# Nanobody edits against a bacterial pyridoxamine 5'-phosphate oxidase N-terminal domain-containing protein

A loop lysine places a positive charge beside the hydrophobic residues of this site on a bacterial pyridoxamine 5'-phosphate oxidase N-terminal domain-containing protein. All structures and binding changes described here were computed, and none was checked by experiment.

Target sequence: MKEVLNFLKANKVFFLATAENGIPHVRPFGFVMDCDGKLAFCTSIQKNVCKQLAANPNVEISCVDAQCNTLRIRGKAVFATSEETQRKALEAMPSLSNLYSVGDGKFEIFYLDEPKAVCSTMSGETQVLEV

Starting nanobody: EVQLVESGGGLVQPGGSLRLSCAASGFPFFFIGMSWVRQAPGKGLEWIGRIEYDGDPKYNPSLESLVTISRDNSKNTLYLQMNSLRAEDTATYYCARAFADGPGIPGIDDLDVWGQGTTVTVSS

Predicted complex (target, then binder):
Amino acid sequence: MKEVLNFLKANKVFFLATAENGIPHVRPFGFVMDCDGKLAFCTSIQKNVCKQLAANPNVEISCVDAQCNTLRIRGKAVFATSEETQRKALEAMPSLSNLYSVGDGKFEIFYLDEPKAVCSTMSGETQVLEV
Amino acid sequence: EVQLVESGGGLVQPGGSLRLSCAASGFPFFFIGMSWVRQAPGKGLEWIGRIEYDGDPKYNPSLESLVTISRDNSKNTLYLQMNSLRAEDTATYYCARAFADGPGIPGIDDLDVWGQGTTVTVSS
Repeated sequence: MKEVLNFLKANKVFFLATAENGIPHVRPFGFVMDCDGKLAFCTSIQKNVCKQLAANPNVEISCVDAQCNTLRIRGKAVFATSEETQRKALEAMPSLSNLYSVGDGKFEIFYLDEPKAVCSTMSGETQVLEV
Repeated sequence: EVQLVESGGGLVQPGGSLRLSCAASGFPFFFIGMSWVRQAPGKGLEWIGRIEYDGDPKYNPSLESLVTISRDNSKNTLYLQMNSLRAEDTATYYCARAFADGPGIPGIDDLDVWGQGTTVTVSS
């Protein structure tokens, strides 16, 4: 968990892929936290990524660091939106309060179930990371 | 720290042109969607448009013929070109960053960081 979380936080932006009727969609994401031992993220119910995850929970994340190491994470999105998880997200990144508040009806929290993480170097070495 | 700094505002005559700049720092500018918003004196915020990483801008339909948004990712700079300016274009102009939690939406609801603004006055 800590290695994956630290990799994502250190690089500030990672790419999260979803599928819609067999069509891939990918976009940058900037928030991640440890939520009760799970790798957790946020989005707005107003955004199409939220609908895509509800219909197909399969996710892949890609993140590249300054040394061109590539972290890839696969998992299934599970929505866990509650006042507790929203509060944890706002504590983890206080600037989110410019967009969201606890119980605002749009602030969604999800975590990855069955996560599998692999980090690869430019030389082709790979390492499975615990999530 | 994330910073957005607008420049290029000032006094311009009707019919004139002006290019505003927004210098961005503290985040991976290349990947992040950016918007221009304006506020005329005594009025509400008016979203002008946004531009994503691919450089294809989307505009408020009411302003599309009046403005051009572009970005230079090598300089971490966002631009707003305005032509044929009129008195009603007098406003404070803000650049703002879209938060990365899904694709950008029209309007201001996903804009998490704002610059201080640069004032444009169109007057004879």

Numbering is sequential along each chain and follows no antibody scheme. Target residues are labelled as such, and all others belong to the nanobody.

In the starting model, CDR3 residues D101 and D110 formed salt bridges with that lysine, target K47. F99 lay against target F31, M93, L96 and L99, while CDR1 covered target V13 and F15. Each round edited the baseline, meaning the best design up to that point.

## Round 1: G26Q + D110E + L111M

G26Q + D110E + L111M gave a large predicted loss. D110 had paired with target K47, whereas G26 in CDR1 and L111 in CDR3 had only grazed the target. The variant could not be placed reliably. A longer acid may have fitted the salt bridge poorly, but no edit was isolated, and the starting design stayed.

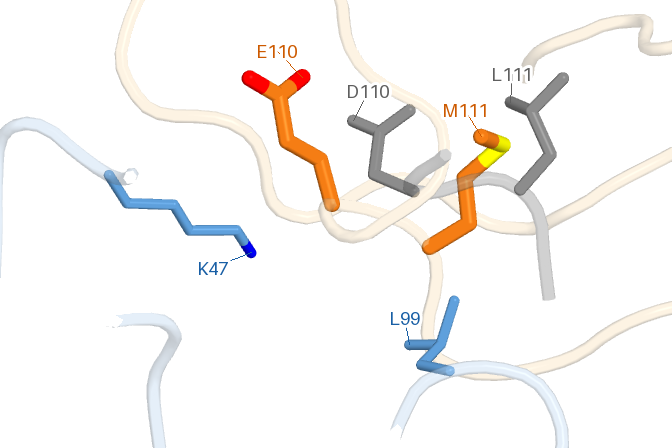
D110E + L111M near target K47 and L99, with old side chains gray, new ones orange and target residues blue. Here and below, any dashes link polar atoms that lie close in one sampled model; the text goes by what most predictions agree on, which may be fewer bonds.

## Round 2: F31V + A100L + P103D

F31V + A100L + P103D produced a large predicted gain and became the baseline. In CDR3, L100 kept the backbone hydrogen bond to target G30 and extended its packing from target P28 and F29 to V13 and G30. D103 settled against target R27, which proline had only brushed. In CDR1, V31 retained target F15 but released target V13.

Elsewhere, D101 reached target C42, and D112 lost its backbone hydrogen bond to target N98. Fuller hydrophobic packing and an acid beside arginine were both plausible contributors, though their effects could not be separated.

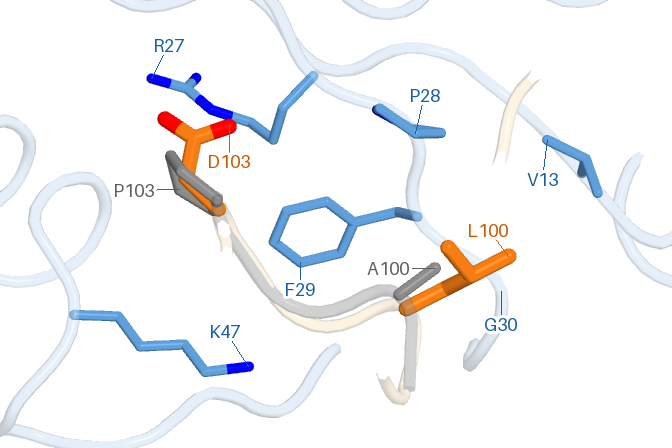
A100L + P103D among target V13, R27, P28, F29, G30 and K47.

## Round 3: V31Y

V31Y left predicted binding essentially unchanged and was not kept. Tyrosine touched target V13 as well as F15, where valine had met only the latter. Extra bulk at this CDR1 position apparently added little.

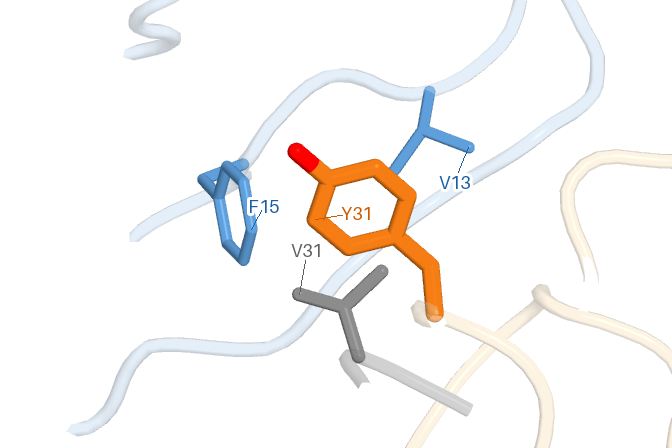
V31Y beside target V13 and F15.

## Round 4: D101Y

With D101Y came a large predicted loss, so the baseline stood. Besides its salt bridge to target K47, the aspartate had packed against target C42 and T43, made a backbone hydrogen bond to the latter and hydrogen-bonded to target Y100. No dependable binding mode emerged for tyrosine, which was probably too bulky for this polar niche and could not supply the charge.

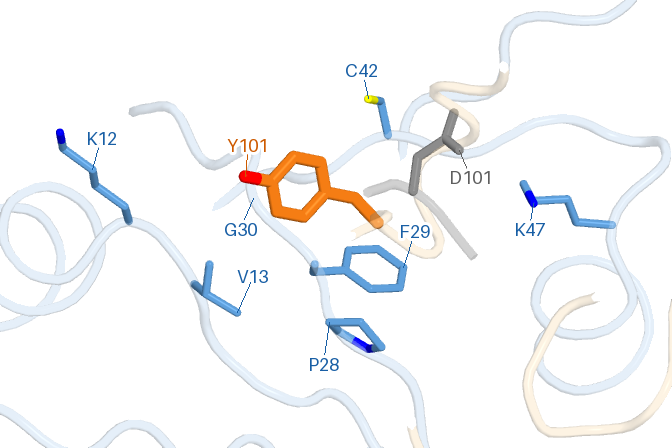
D101Y with target V13, P28, F29, C42 and K47.

## Round 5: D112L

D112L led to a large predicted loss and was dropped. This CDR3 aspartate had rested against target L99, and the variant's placement was uncertain. Leucine would ordinarily suit such a neighbour, so the contacts did not explain the result.

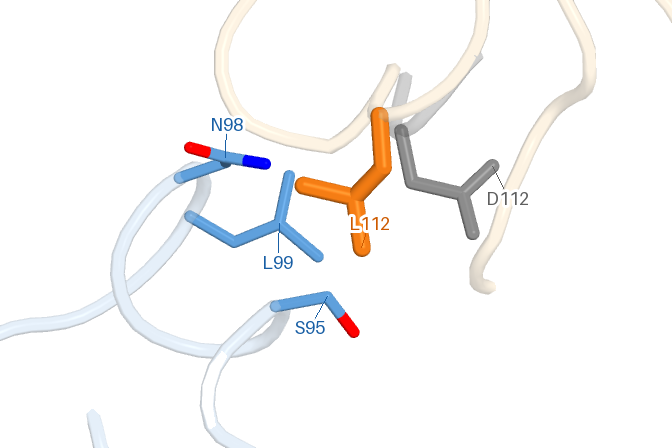
D112L overlaid on the baseline pose near target S95, N98 and L99.

## Round 6: D101Y + G102V + D103N

D101Y + G102V + D103N was set aside after a large predicted loss, with no credible complex. The edits removed the acids facing target K47 and R27, and put a branched side chain where glycine had skimmed the surface. D101Y had been very costly alone, so the other edits could not be judged.

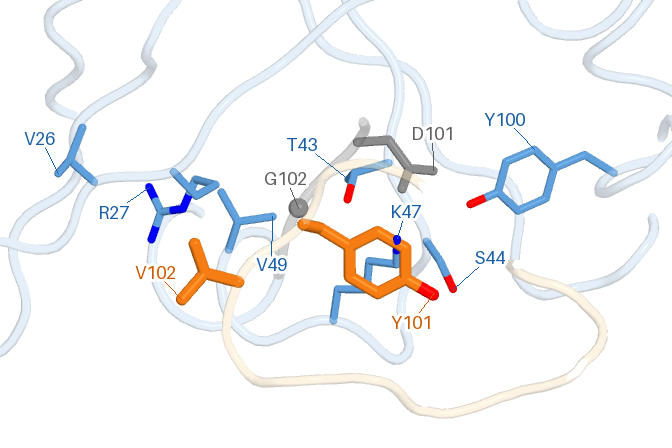
D101Y + G102V overlaid on the baseline pose near target R27, T43, K47, V49 and Y100.

## Round 7: P57A + D103S + I105Y

For P57A + D103S + I105Y, the outcome was a large predicted loss, and the baseline held. D103 had contacted target R27, and I105 in CDR3 had lain along target Q46 and K47. P57 in CDR2 had no lasting partner. Either CDR3 edit might have disturbed the fit, but without a trustworthy pose the cause remained open.

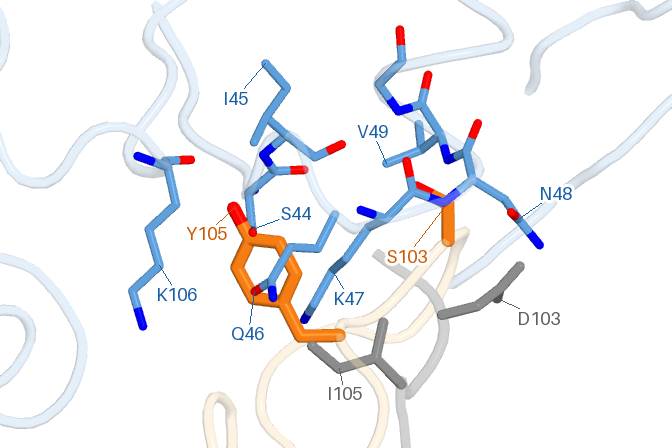
D103S + I105Y overlaid on the baseline pose near target S44, Q46, K47 and V49.

## Round 8: I32N

I32N brought a predicted gain and was carried forward. Neither side chain at this CDR1 position touched the target consistently. Elsewhere, D103 formed a salt bridge with target R27 and D112 regained its backbone hydrogen bond to target N98, while V31 left target F15. The benefit was presumably indirect, perhaps through a shift in how the loops sat.

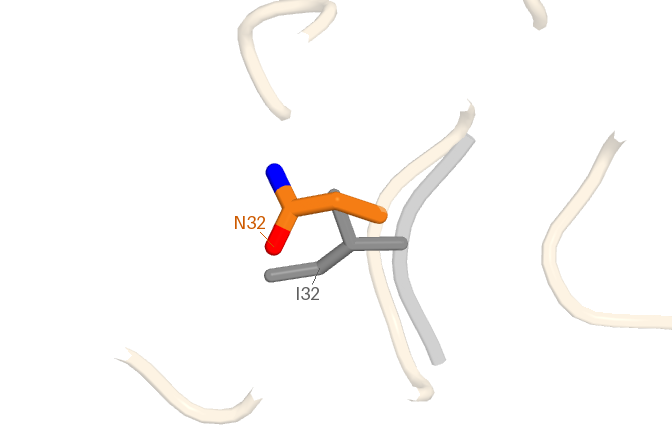
I32N, with no target residue close enough to draw.

## Round 9: D103Q + D109Y + D110W

D103Q + D109Y + D110W caused a large predicted loss and was discarded. These CDR3 aspartates had supplied, respectively, a salt bridge to target R27, a hydrogen bond to target Q46 and a salt bridge to target K47. The variant found no reliable position, possibly because of the missing charge, the added aromatic bulk or both.

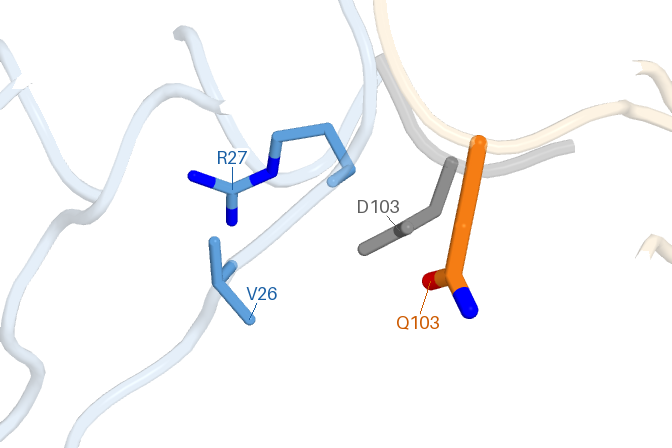
D103Q beside target V26 and R27.

## Round 10: Y53F

Y53F was predicted to be about neutral, and tyrosine stayed. Neither ring made sustained target contact from CDR2, which suggested that the hydroxyl had little role at the interface.

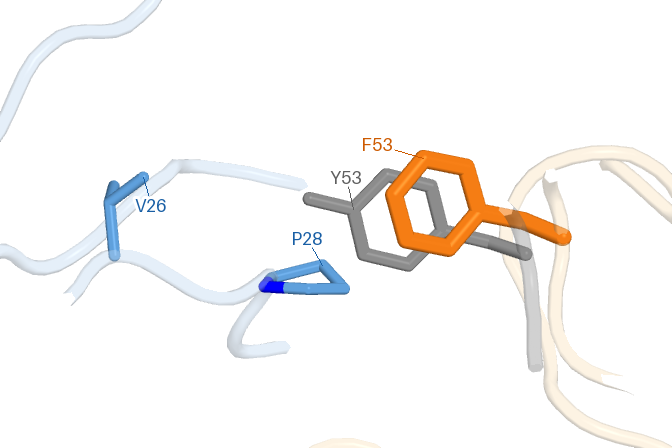
Y53F near target V26 and P28.

## Round 11: I105D

I105D resulted in a predicted loss and was not adopted. Isoleucine had packed against target Q46 and K47, which aspartate scarcely reached. Target K47 also lost its packing with D101 and its backbone hydrogen bond with G102, and target Q46 lost its hydrogen bond with D109. Despite the nearby positive charge, this position seemed to need nonpolar packing that steadied its neighbours.

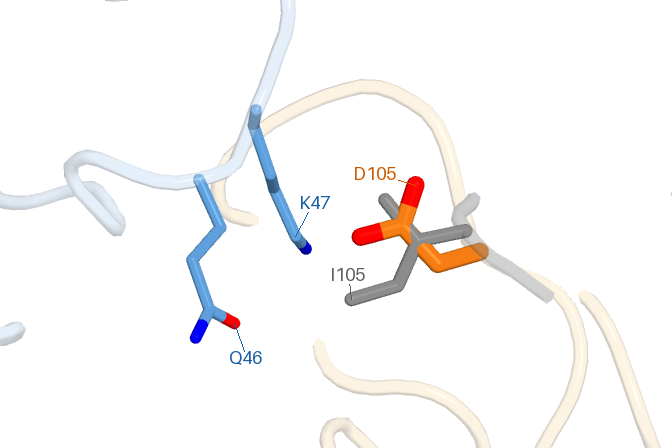
I105D beside target Q46 and K47.

## Round 12: P28W + V31E + D112S

P28W + V31E + D112S showed a large predicted loss, leaving the baseline in place. Nanobody P28 had lightly touched target V13, V31 had covered target V13 and P28, and D112 had engaged target N98 and L99. A charge facing that hydrophobic patch may have been unfavorable, but the variant had no convincing pose and any of the edits could have contributed.

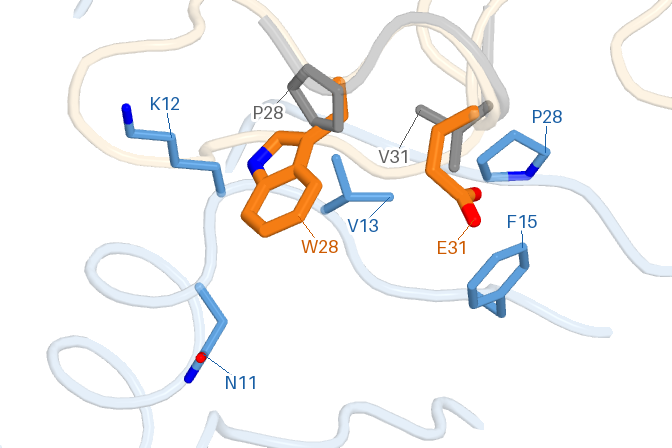
P28W + V31E overlaid on the baseline pose near target K12, V13, F15 and P28.

## Round 13: G33A + I108R + D109G

G33A + I108R + D109G yielded a predicted loss and went no further. Positions 33 in CDR1 and 108 in CDR3 lacked steady target contacts before and after. Glycine at 109 gave up the hydrogen bond and packing with target Q46. I105 also slipped off target Q46 and K47, and G102 lost its bond to the latter, suggesting that the combined edits loosened this stretch of CDR3.

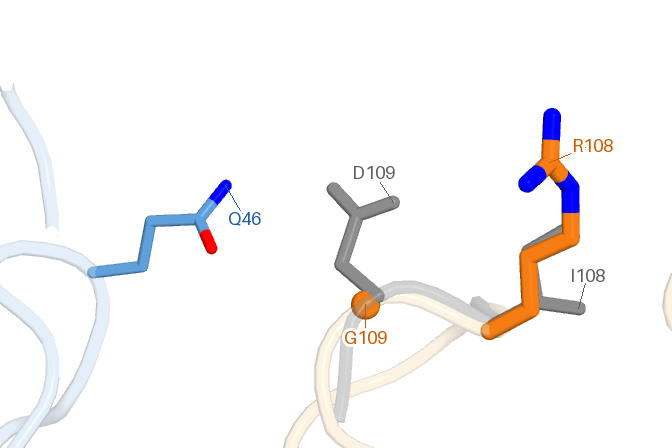
I108R + D109G near target Q46.

## Round 14: D103G

D103G registered a predicted loss, so aspartate was retained. Glycine made a backbone hydrogen bond to target K47 but surrendered the packing and salt bridge with target R27. G102 lost its own bond to target K47, and D101 left target C42. The aspartate probably helped through charge pairing, and glycine may also have made the loop too flexible.

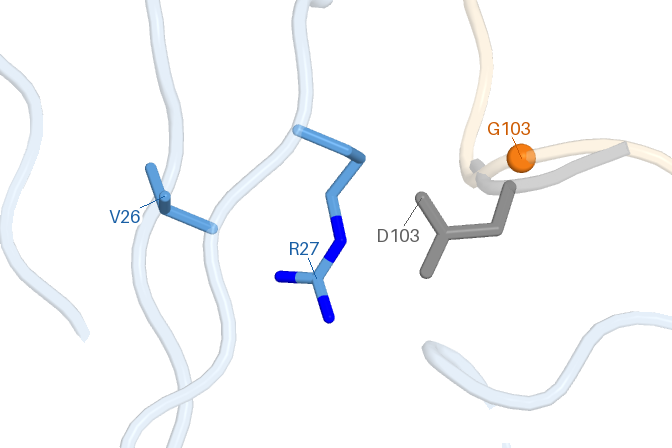
D103G beside target V26 and R27.

## Round 15: Y53W + D101S + D112E

Y53W + D101S + D112E gave a large predicted loss and was not kept. S101 preserved the backbone hydrogen bond to target T43, but offered target K47 only a hydrogen bond and lost target C42 and Y100. E112 stayed on target L99 without bonding to target N98. The G102 bond to target K47 and the D103 salt bridge to target R27 also disappeared. New packing, by W53 on target P28 and F99 on target C42, apparently could not offset the thinner polar network.

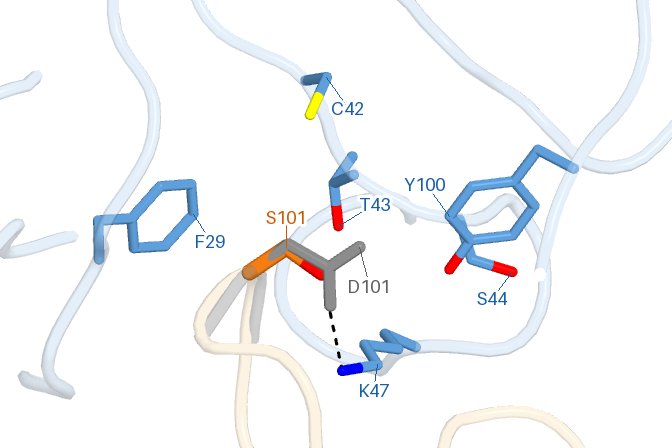
D101S among target F29, C42, T43, S44, K47 and Y100.

## The resulting design

The round 8 design, carrying F31V + I32N + A100L + P103D, ranked highest, with a large predicted gain over the start.

Final nanobody: EVQLVESGGGLVQPGGSLRLSCAASGFPFFVNGMSWVRQAPGKGLEWIGRIEYDGDPKYNPSLESLVTISRDNSKNTLYLQMNSLRAEDTATYYCARAFLDGDGIPGIDDLDVWGQGTTVTVSS

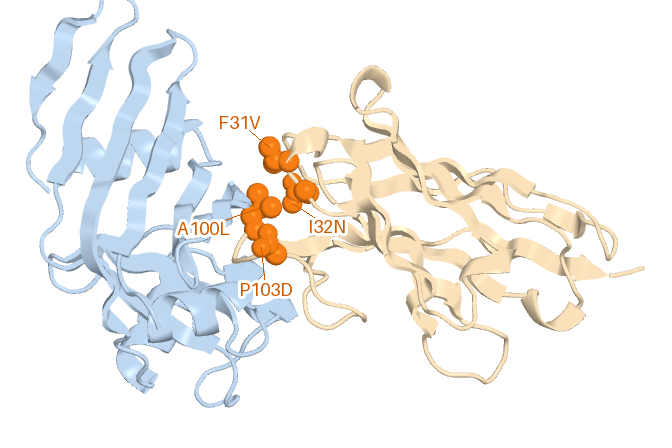
The whole final complex, with the target pale blue, the nanobody pale orange and side chains that differ from the start as orange spheres.

## What this target wants from a binder

The predictions favored an interface carried by CDR3, with aspartates at 101 and 110 around target K47, at 103 against target R27 and at 109 beside target Q46. Single edits supported D101 and D103, as well as D112 near target N98 and L99. D109 and D110 were changed only in combinations.

The favored design joined these acids to hydrophobic side chains: F99, which was never varied, on the patch around target L96, L100 over target V13, P28 and F29, and I105 along target Q46 and K47. It kept glycine at 102. Outside CDR3, the predictions preferred asparagine to isoleucine at 32, and accepted valine or tyrosine at 31 and tyrosine or phenylalanine at 53.

They argued against tyrosine at 101, glycine at 103, aspartate at 105 and leucine at 112, and more broadly against trading the CDR3 acids for hydrophobic bulk.